The starting design is an 80-residue helical minibinder that rests its second and fourth helices against the target, a halobacterial output domain-containing protein.

Starting design: HFERLIKLSKKWPPGSKMDAYQMLQIIYLLNAMGVSEEEIANMTARELKQYARDNGDEFIDTKEQNREKLREVFKEFEKQ

Target: MDATRLNDALQAEFDSSAADRRVVVRQATDLADAGKPEADRGVALTVDDVVDHLQDAPDGADLVDRWNWWLGALDLAYGGYQQFTVQARADDPELDT

Folding the sequences together gives this model.
Amino acid sequence: MDATRLNDALQAEFDSSAADRRVVVRQATDLADAGKPEADRGVALTVDDVVDHLQDAPDGADLVDRWNWWLGALDLAYGGYQQFTVQARADDPELDT
Amino acid sequence: HFERLIKLSKKWPPGSKMDAYQMLQIIYLLNAMGVSEEEIANMTARELKQYARDNGDEFIDTKEQNREKLREVFKEFEKQ
């Protein structure tokens, strides 16, 4: 998965901070490298697929909430996706270090 | 109809707004998979989540087949 392409797509499609995009791109890259979506769903995870799935979240959800909501559905169905969620937000003071 | 499923979803108090949407999605999708409203009403949150786990492929397939309906039920939930 191309991290730069994903960042640009997320910026174009969602009202988001650069810090939130950096965290989500990190997690999406790790998820794709793990190969878990391919094993569970039979298709490789692409930038376009990620953007499409994140649009399914309820209106008004921010980028991190959309990511965790989609991963939450996959975790319900298959297990093992919680490690790819975002547990700390980019505006958390602990992340400023 | 969405109203009964929305009322049913309130049985499991959410920890957050996103948790409320997740519970409503679980209930909706299980009903679409053939689990009756009465059966759902007699399940705990843990049992609902286990049913989704035991039927994971169908759960996600049903979610993808019902994107527009889920959007509609989320919008109706926001009005109540």

On binder helix 2, Met18 and Gln25 lie against the target's Trp69, and Ile26 meets its Leu76. On helix 4, Arg53 and Asp57 form hydrogen bonds with the target stretch from Asp75 to Tyr78, beside the hydrophobic side chain of binder Ile60. Farther along, binder Asp61 and Glu64 pair with target Arg41, and binder Arg67 with target Asp52 and Asp56.

All structures here are predicted, and each binding outcome is computed from the modelled interface rather than measured. Each variant is made from the best design so far and compared with it, and only improvements are carried forward.

## Variant 1: F59L and I60E

With F59L and I60E, predicted binding is weaker. Binder Ile60 nestles among target Arg41, Leu74, Ala77 and Tyr78, and glutamate loses the Leu74 contact. Binder position 59 shifts from target Leu76 to Ala77. A charge probably suits this largely nonpolar patch poorly, though either mutation could be responsible.

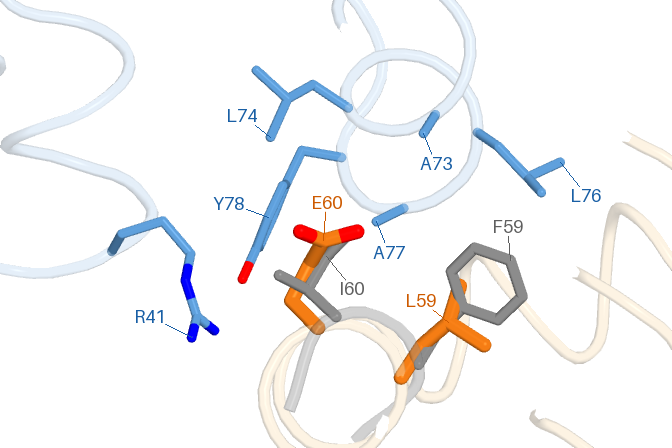
I60E and F59L near target Arg41, Leu74, Leu76 and Ala77, with old side chains gray, new ones orange and target residues blue. Throughout, dashed lines are the polar contacts of just the one model drawn; the text goes by what most predictions agree on, which may be fewer bonds.

## Variant 2: R53E and D57S

The variant carrying R53E and D57S is expected to be a weaker binder. Binder Arg53 hydrogen-bonds to the backbone of target Asp75 and Leu76, and binder Asp57 to target Tyr78. Both replacements only graze the surface. Glutamate cannot donate to backbone carbonyls as arginine can, and serine may be too short.

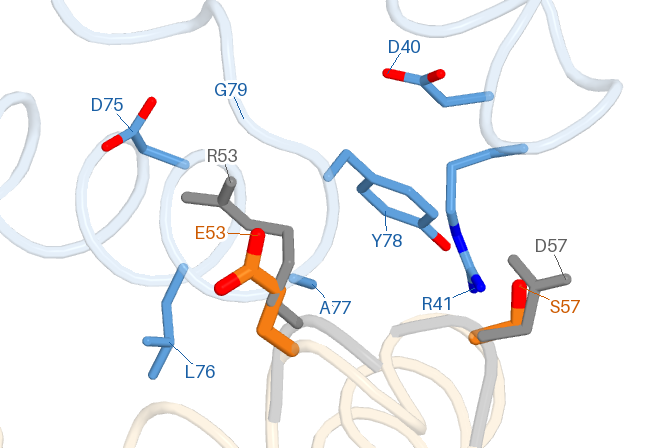
R53E and D57S beside target Asp75, Leu76 and Tyr78.

## Variant 3: R53V

R53V alone is predicted to bind worse. Valine gives up the backbone hydrogen bonds and the contact with target Tyr78, and a new contact between binder Tyr21 and target Trp69 does not compensate. Arginine's reach and hydrogen-bond donors appear to matter in their own right.

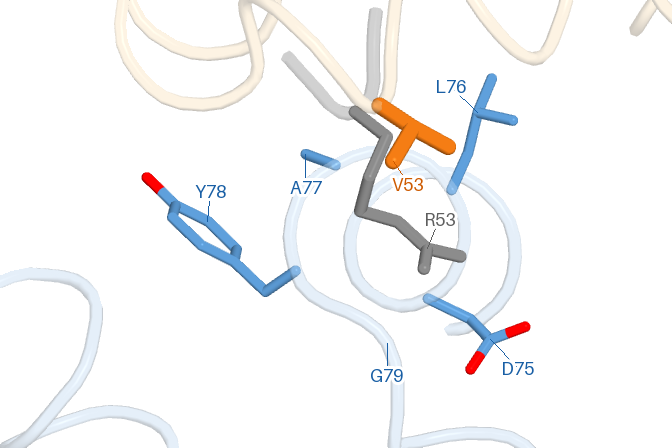
R53V with the target stretch from Asp75 to Gly79.

## Variant 4: K63E and E64N

K63E and E64N leave predicted binding about the same. Binder position 63 largely withdraws from target Ala73, and position 64 loses its salt bridge to target Arg41. That bridge may be dispensable because binder Asp61 also pairs with the same arginine.

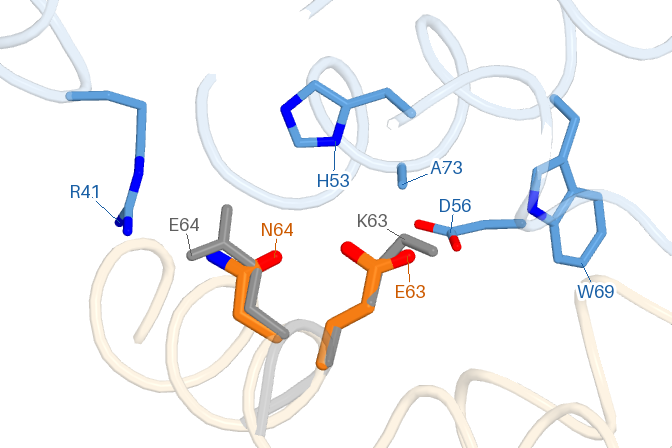
K63E and E64N near target Arg41, His53 and Ala73.

## Variant 5: Q22E and Q25E

Combining Q22E with Q25E makes no real difference to predicted binding. Both glutamates lie against target Trp69, plausibly because they keep glutamine's length and shape. Elsewhere, binder Met18 trades target Ala61 and Asp65 for Pro58, and binder Glu78 comes near the like-charged target Asp59.

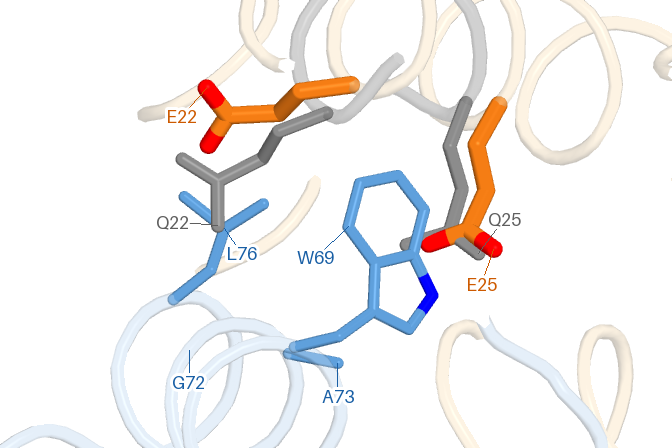
Q22E and Q25E around target Trp69, Gly72 and Ala73.

## Variant 6: R71K

R71K is predicted to bind about as well as the best design so far. The binder's arginine only brushes target Gln55 and Asp59, while lysine donates a hydrogen bond to the Gln55 backbone. At the edge of an interface, such a bond may offer little over one to water.

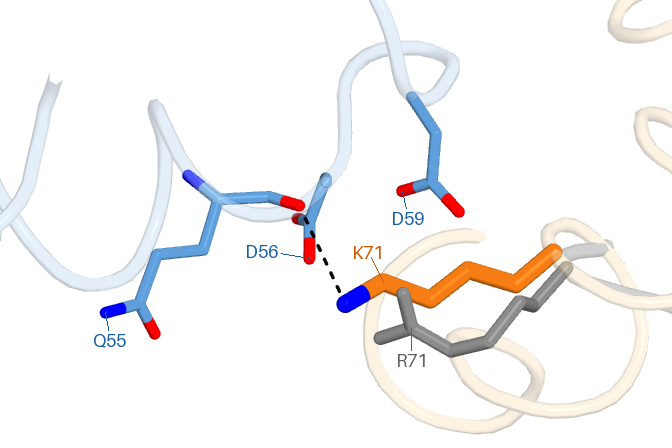
R71K next to target Gln55, Asp56 and Asp59.

## Variant 7: Q25E and R67E

Predicted binding is far weaker with Q25E and R67E, and the binder can no longer be placed reliably. Binder Arg67 ordinarily forms salt bridges with target Asp52 and Asp56 and a hydrogen bond with His53. Glutamate would face those acids with a like charge. Since Q25E is tolerated in variant 5, the charge reversal is the likelier cause.

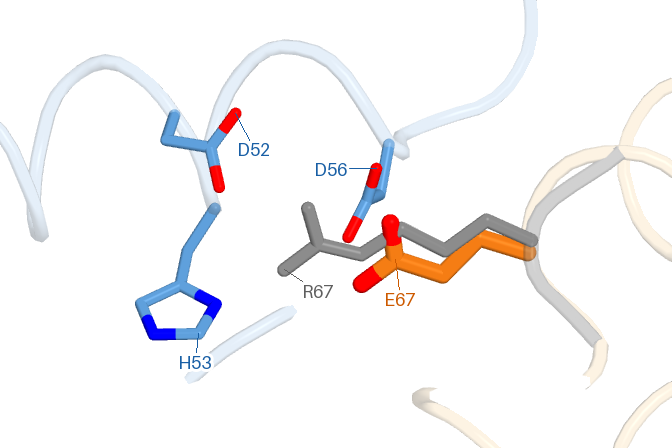
R67E, laid onto the earlier design's pose, with target Asp52, His53 and Asp56.

## Variant 8: M18N and K49Y

Together, M18N and K49Y give weaker predicted binding. Binder Met18 fits against target Ala61, Asp65 and Trp69, whereas the shorter, polar asparagine hardly reaches the surface. Binder Tyr49 keeps lysine's contact with target Leu76. Losing methionine's packing seems the better explanation, although neither mutation is tested alone.

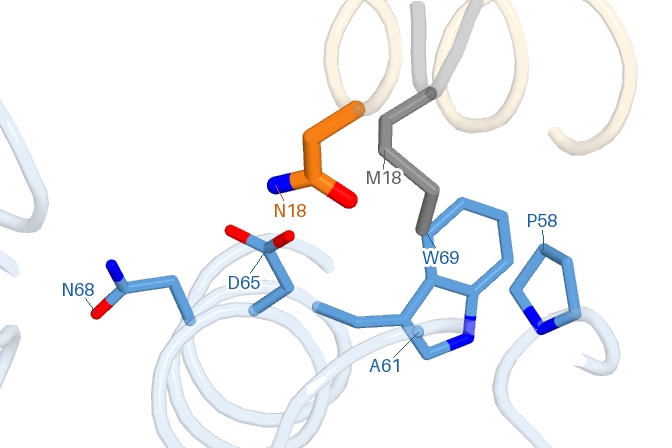
M18N among target Ala61, Asp65, Asn68 and Trp69.

## Variant 9: D57F and I60L

The design with D57F and I60L is predicted to bind far worse, and its position on the target is too uncertain to read contacts from. Phenylalanine cannot make binder Asp57's hydrogen bond to target Tyr78, and leucine branches differently from isoleucine. The first is the more drastic chemical change, but their effects cannot be separated.

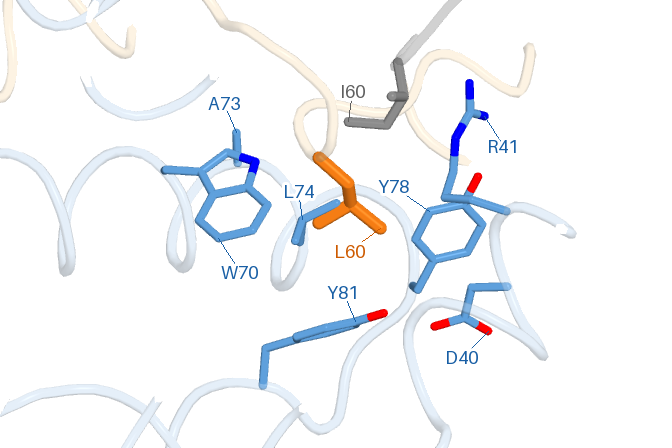
I60L, superimposed on the earlier design's pose, near target Arg41, Leu74 and Tyr78.

## Variant 10: I60Y

I60Y leaves predicted binding essentially unchanged. Tyrosine keeps contact with target Arg41, Leu74 and Tyr78, swaps Ala77 for Ala73, and hydrogen-bonds to Trp70. The site apparently accepts a larger residue that preserves the nonpolar packing.

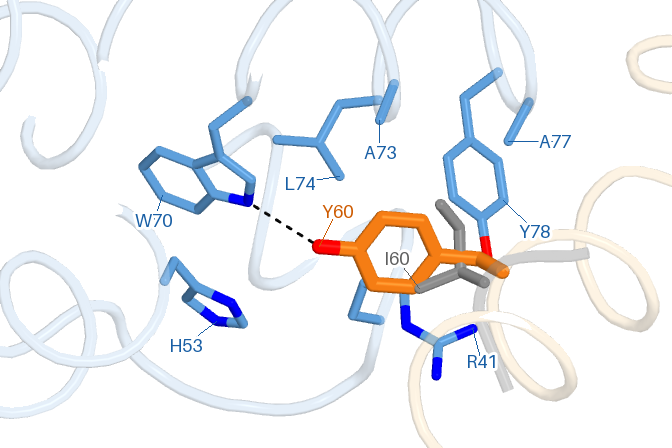
I60Y amid target Arg41, Trp70, Leu74 and Tyr78.

## Variant 11: G56N and I60R

With G56N and I60R, the design is expected to be a much weaker binder, and no dependable complex emerges. Binder Gly56 sits close to target Ala77 and Tyr78, where a side chain might crowd them. Arginine at binder position 60 would bring a positive charge up to target Arg41. Either could contribute.

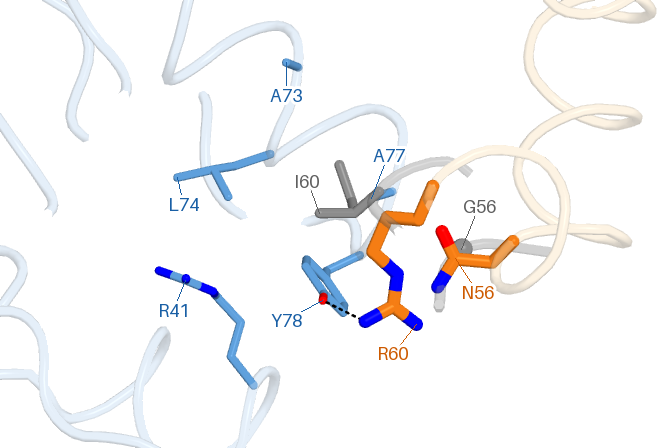
I60R and G56N by target Arg41, Ala77 and Tyr78.

## Variant 12: K63R

Predicted binding holds steady with K63R. Arginine retains lysine's contact with target Ala73 and adds a salt bridge to target Asp56, while binder Met18 loses touch with target Ala61. As in variant 4, a salt bridge on this part of the helix seems to count for little.

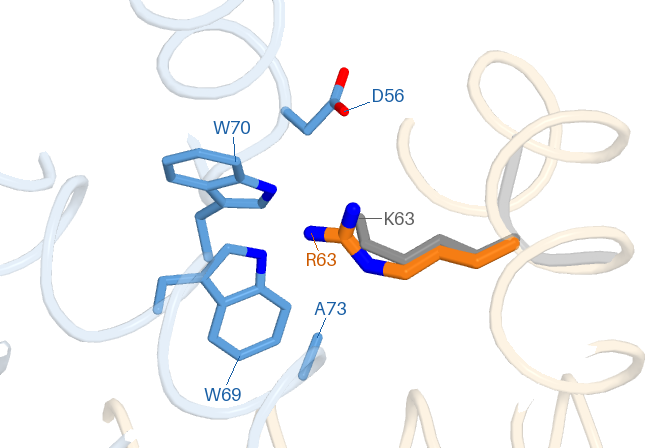
K63R alongside target Asp56 and Ala73.

## Variant 13: I60S

I60S is expected to make a weaker binder. Of isoleucine's target partners, serine keeps only Tyr78, and binder Glu64 also loses its bridge to target Arg41. Set beside the tolerated tyrosine, this suggests that position 60 needs enough nonpolar bulk to cover the patch.

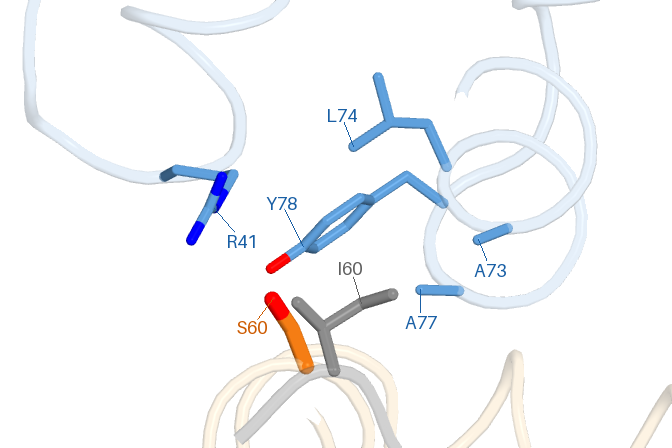
I60S with target Arg41, Leu74, Ala77 and Tyr78.

## Variant 14: A52I and D57Y

A52I with D57Y makes predicted binding much weaker, leaving no trustworthy placement. Beforehand, binder Ala52 just skims target Leu76 and Ala77, while binder Asp57 bonds to target Tyr78. As in variant 9, an aromatic ring at 57 accompanies a large loss and may simply not fit, though isoleucine could also be too bulky at 52.

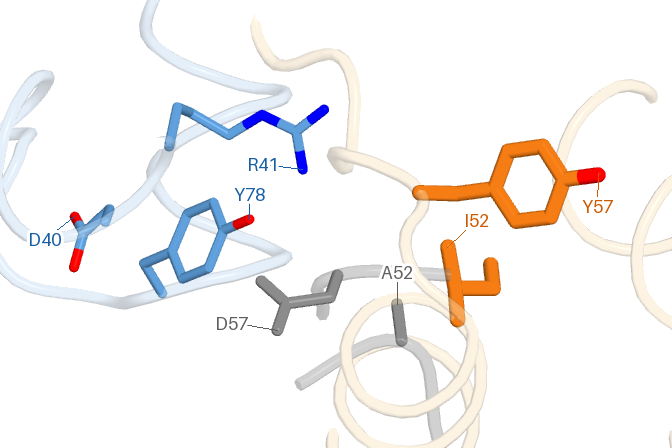
D57Y and A52I, overlaid on the earlier design's pose, with target Asp40, Arg41 and Tyr78.

## Variant 15: E64I

E64I has little effect on predicted binding. Isoleucine exchanges the salt bridge with target Arg41 for packing against target His53, and binder Arg67 loses its bridge to target Asp52. Neither ion pair looks essential, although the new packing may offset their loss.

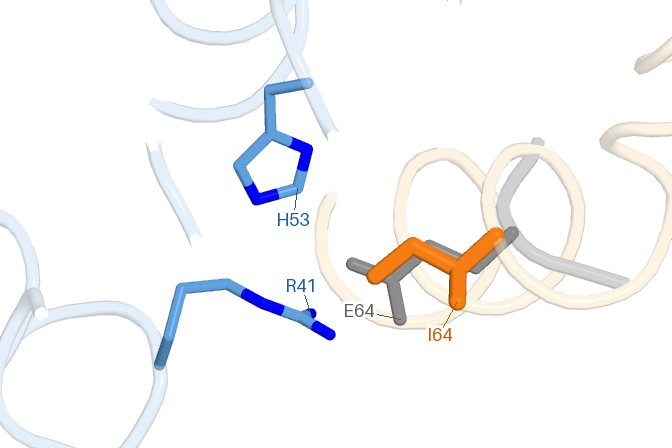
E64I near target Arg41 and His53.

## Variant 16: Q22F and K63H

The Q22F and K63H variant is predicted to bind worse. Phenylalanine covers target Trp69, Gly72, Ala73 and Leu76, much more than glutamine does, and histidine lies against target Asp56 instead of Ala73. However, binder Ile60 loses target Leu74, and binder Arg67 its hydrogen bond to target His53. The new side chains may nudge helix 4 out of place, but the contacts do not settle the cause.

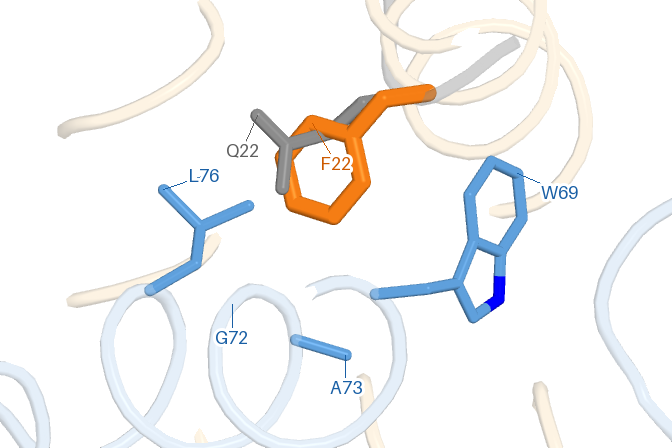
Q22F beside target Trp69, Gly72, Ala73 and Leu76.

## Variant 17: R53F and I60R

Pairing R53F with I60R gives far weaker predicted binding and no reliable bound arrangement. Phenylalanine cannot replace binder Arg53's hydrogen bonds to the target backbone, and arginine at 60 would again approach target Arg41. Earlier variants make both plausible causes.

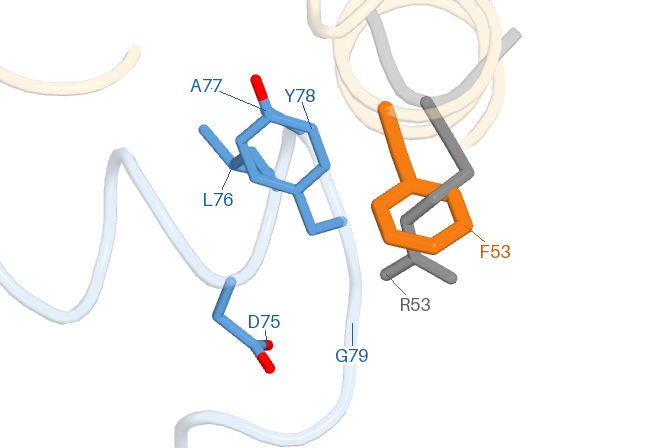
R53F, placed on the earlier design's pose, with target Asp75, Leu76 and Tyr78.

## Variant 18: A52V and Q65K

With A52V and Q65K, predicted binding is stronger, and both carry forward in the new best design so far. Valine settles against target Leu76 and Ala77, which alanine scarcely reaches. Binder Gln22 also gains a hydrogen bond to the backbone of target Trp69 and packs against Trp69 and Ala73. Binder position 65 has no consistent target contact before or after, so valine filling a small hydrophobic gap is the likelier explanation, though no variant isolates it.

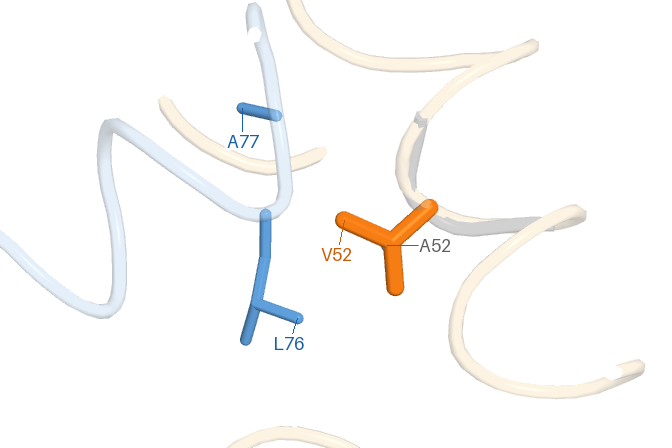
A52V next to target Leu76 and Ala77.

## Variant 19: M23I

Adding M23I to that design is expected to give a stronger binder, and the mutation is kept. Neither methionine nor isoleucine here makes lasting contact with the target, but binder Met18 gains a backbone hydrogen bond to target Trp69. Isoleucine may adjust how helix 2 sits within the binder, an indirect effect the contacts cannot confirm.

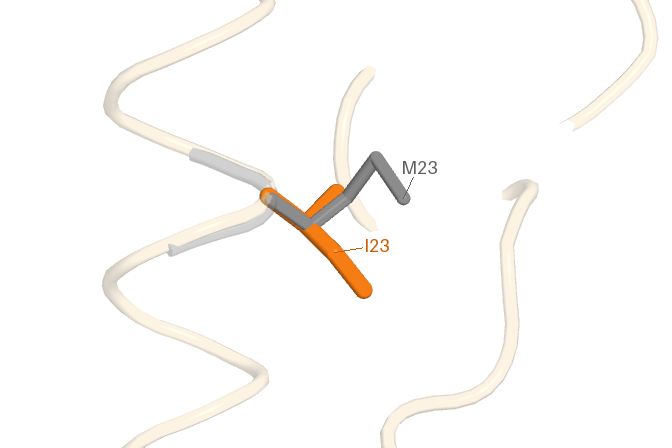
M23I on the binder, with no target residue near enough to be drawn.

## The resulting design

The best design overall carries M23I, A52V and Q65K. It is predicted to bind far better than the starting design, and its interface is modelled with confidence.

Final design: HFERLIKLSKKWPPGSKMDAYQILQIIYLLNAMGVSEEEIANMTARELKQYVRDNGDEFIDTKEKNREKLREVFKEFEKQ

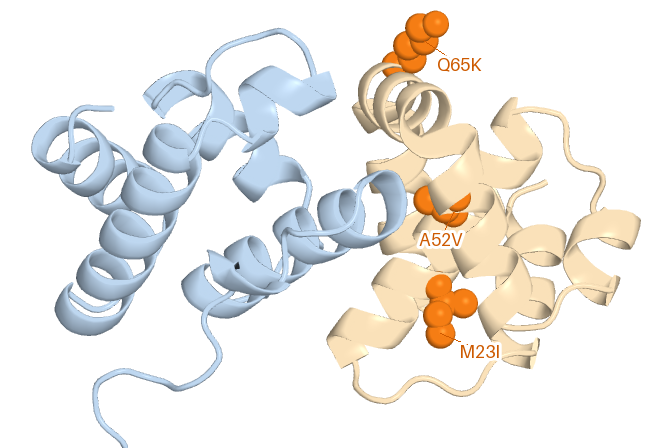
The whole final complex, with the target pale blue, the binder pale orange and the M23I, A52V and Q65K side chains as orange spheres.

## What this target wants from a binder

The predictions favor close nonpolar packing against target Leu74, Leu76, Ala77 and Tyr78. That means a substantial, uncharged side chain at binder position 60, such as isoleucine or tyrosine, and probably a compact valine at 52. Around target Trp69, they favor keeping binder Met18, with Gln22 alongside and Ile23 apparently helping from outside the interface.

Among the binder's polar residues, the clearest preference is for Arg53, which reaches the target backbone. Paired mutations also point to keeping Asp57, which in the final design engages both target Tyr78 and Arg41, and a positive Arg67 facing target Asp56. Binder positions 25, 63, 64 and 71 accept some substitutions with little predicted effect.

The predictions argue against small or charged residues at 60 and against replacing the arginine at 53. Less directly, they disfavor aromatic rings at 57, an acid at 67 and a short polar residue at 18. Overall, they favor preserving these anchors and refining the packing around them over adding polar contacts at the rim.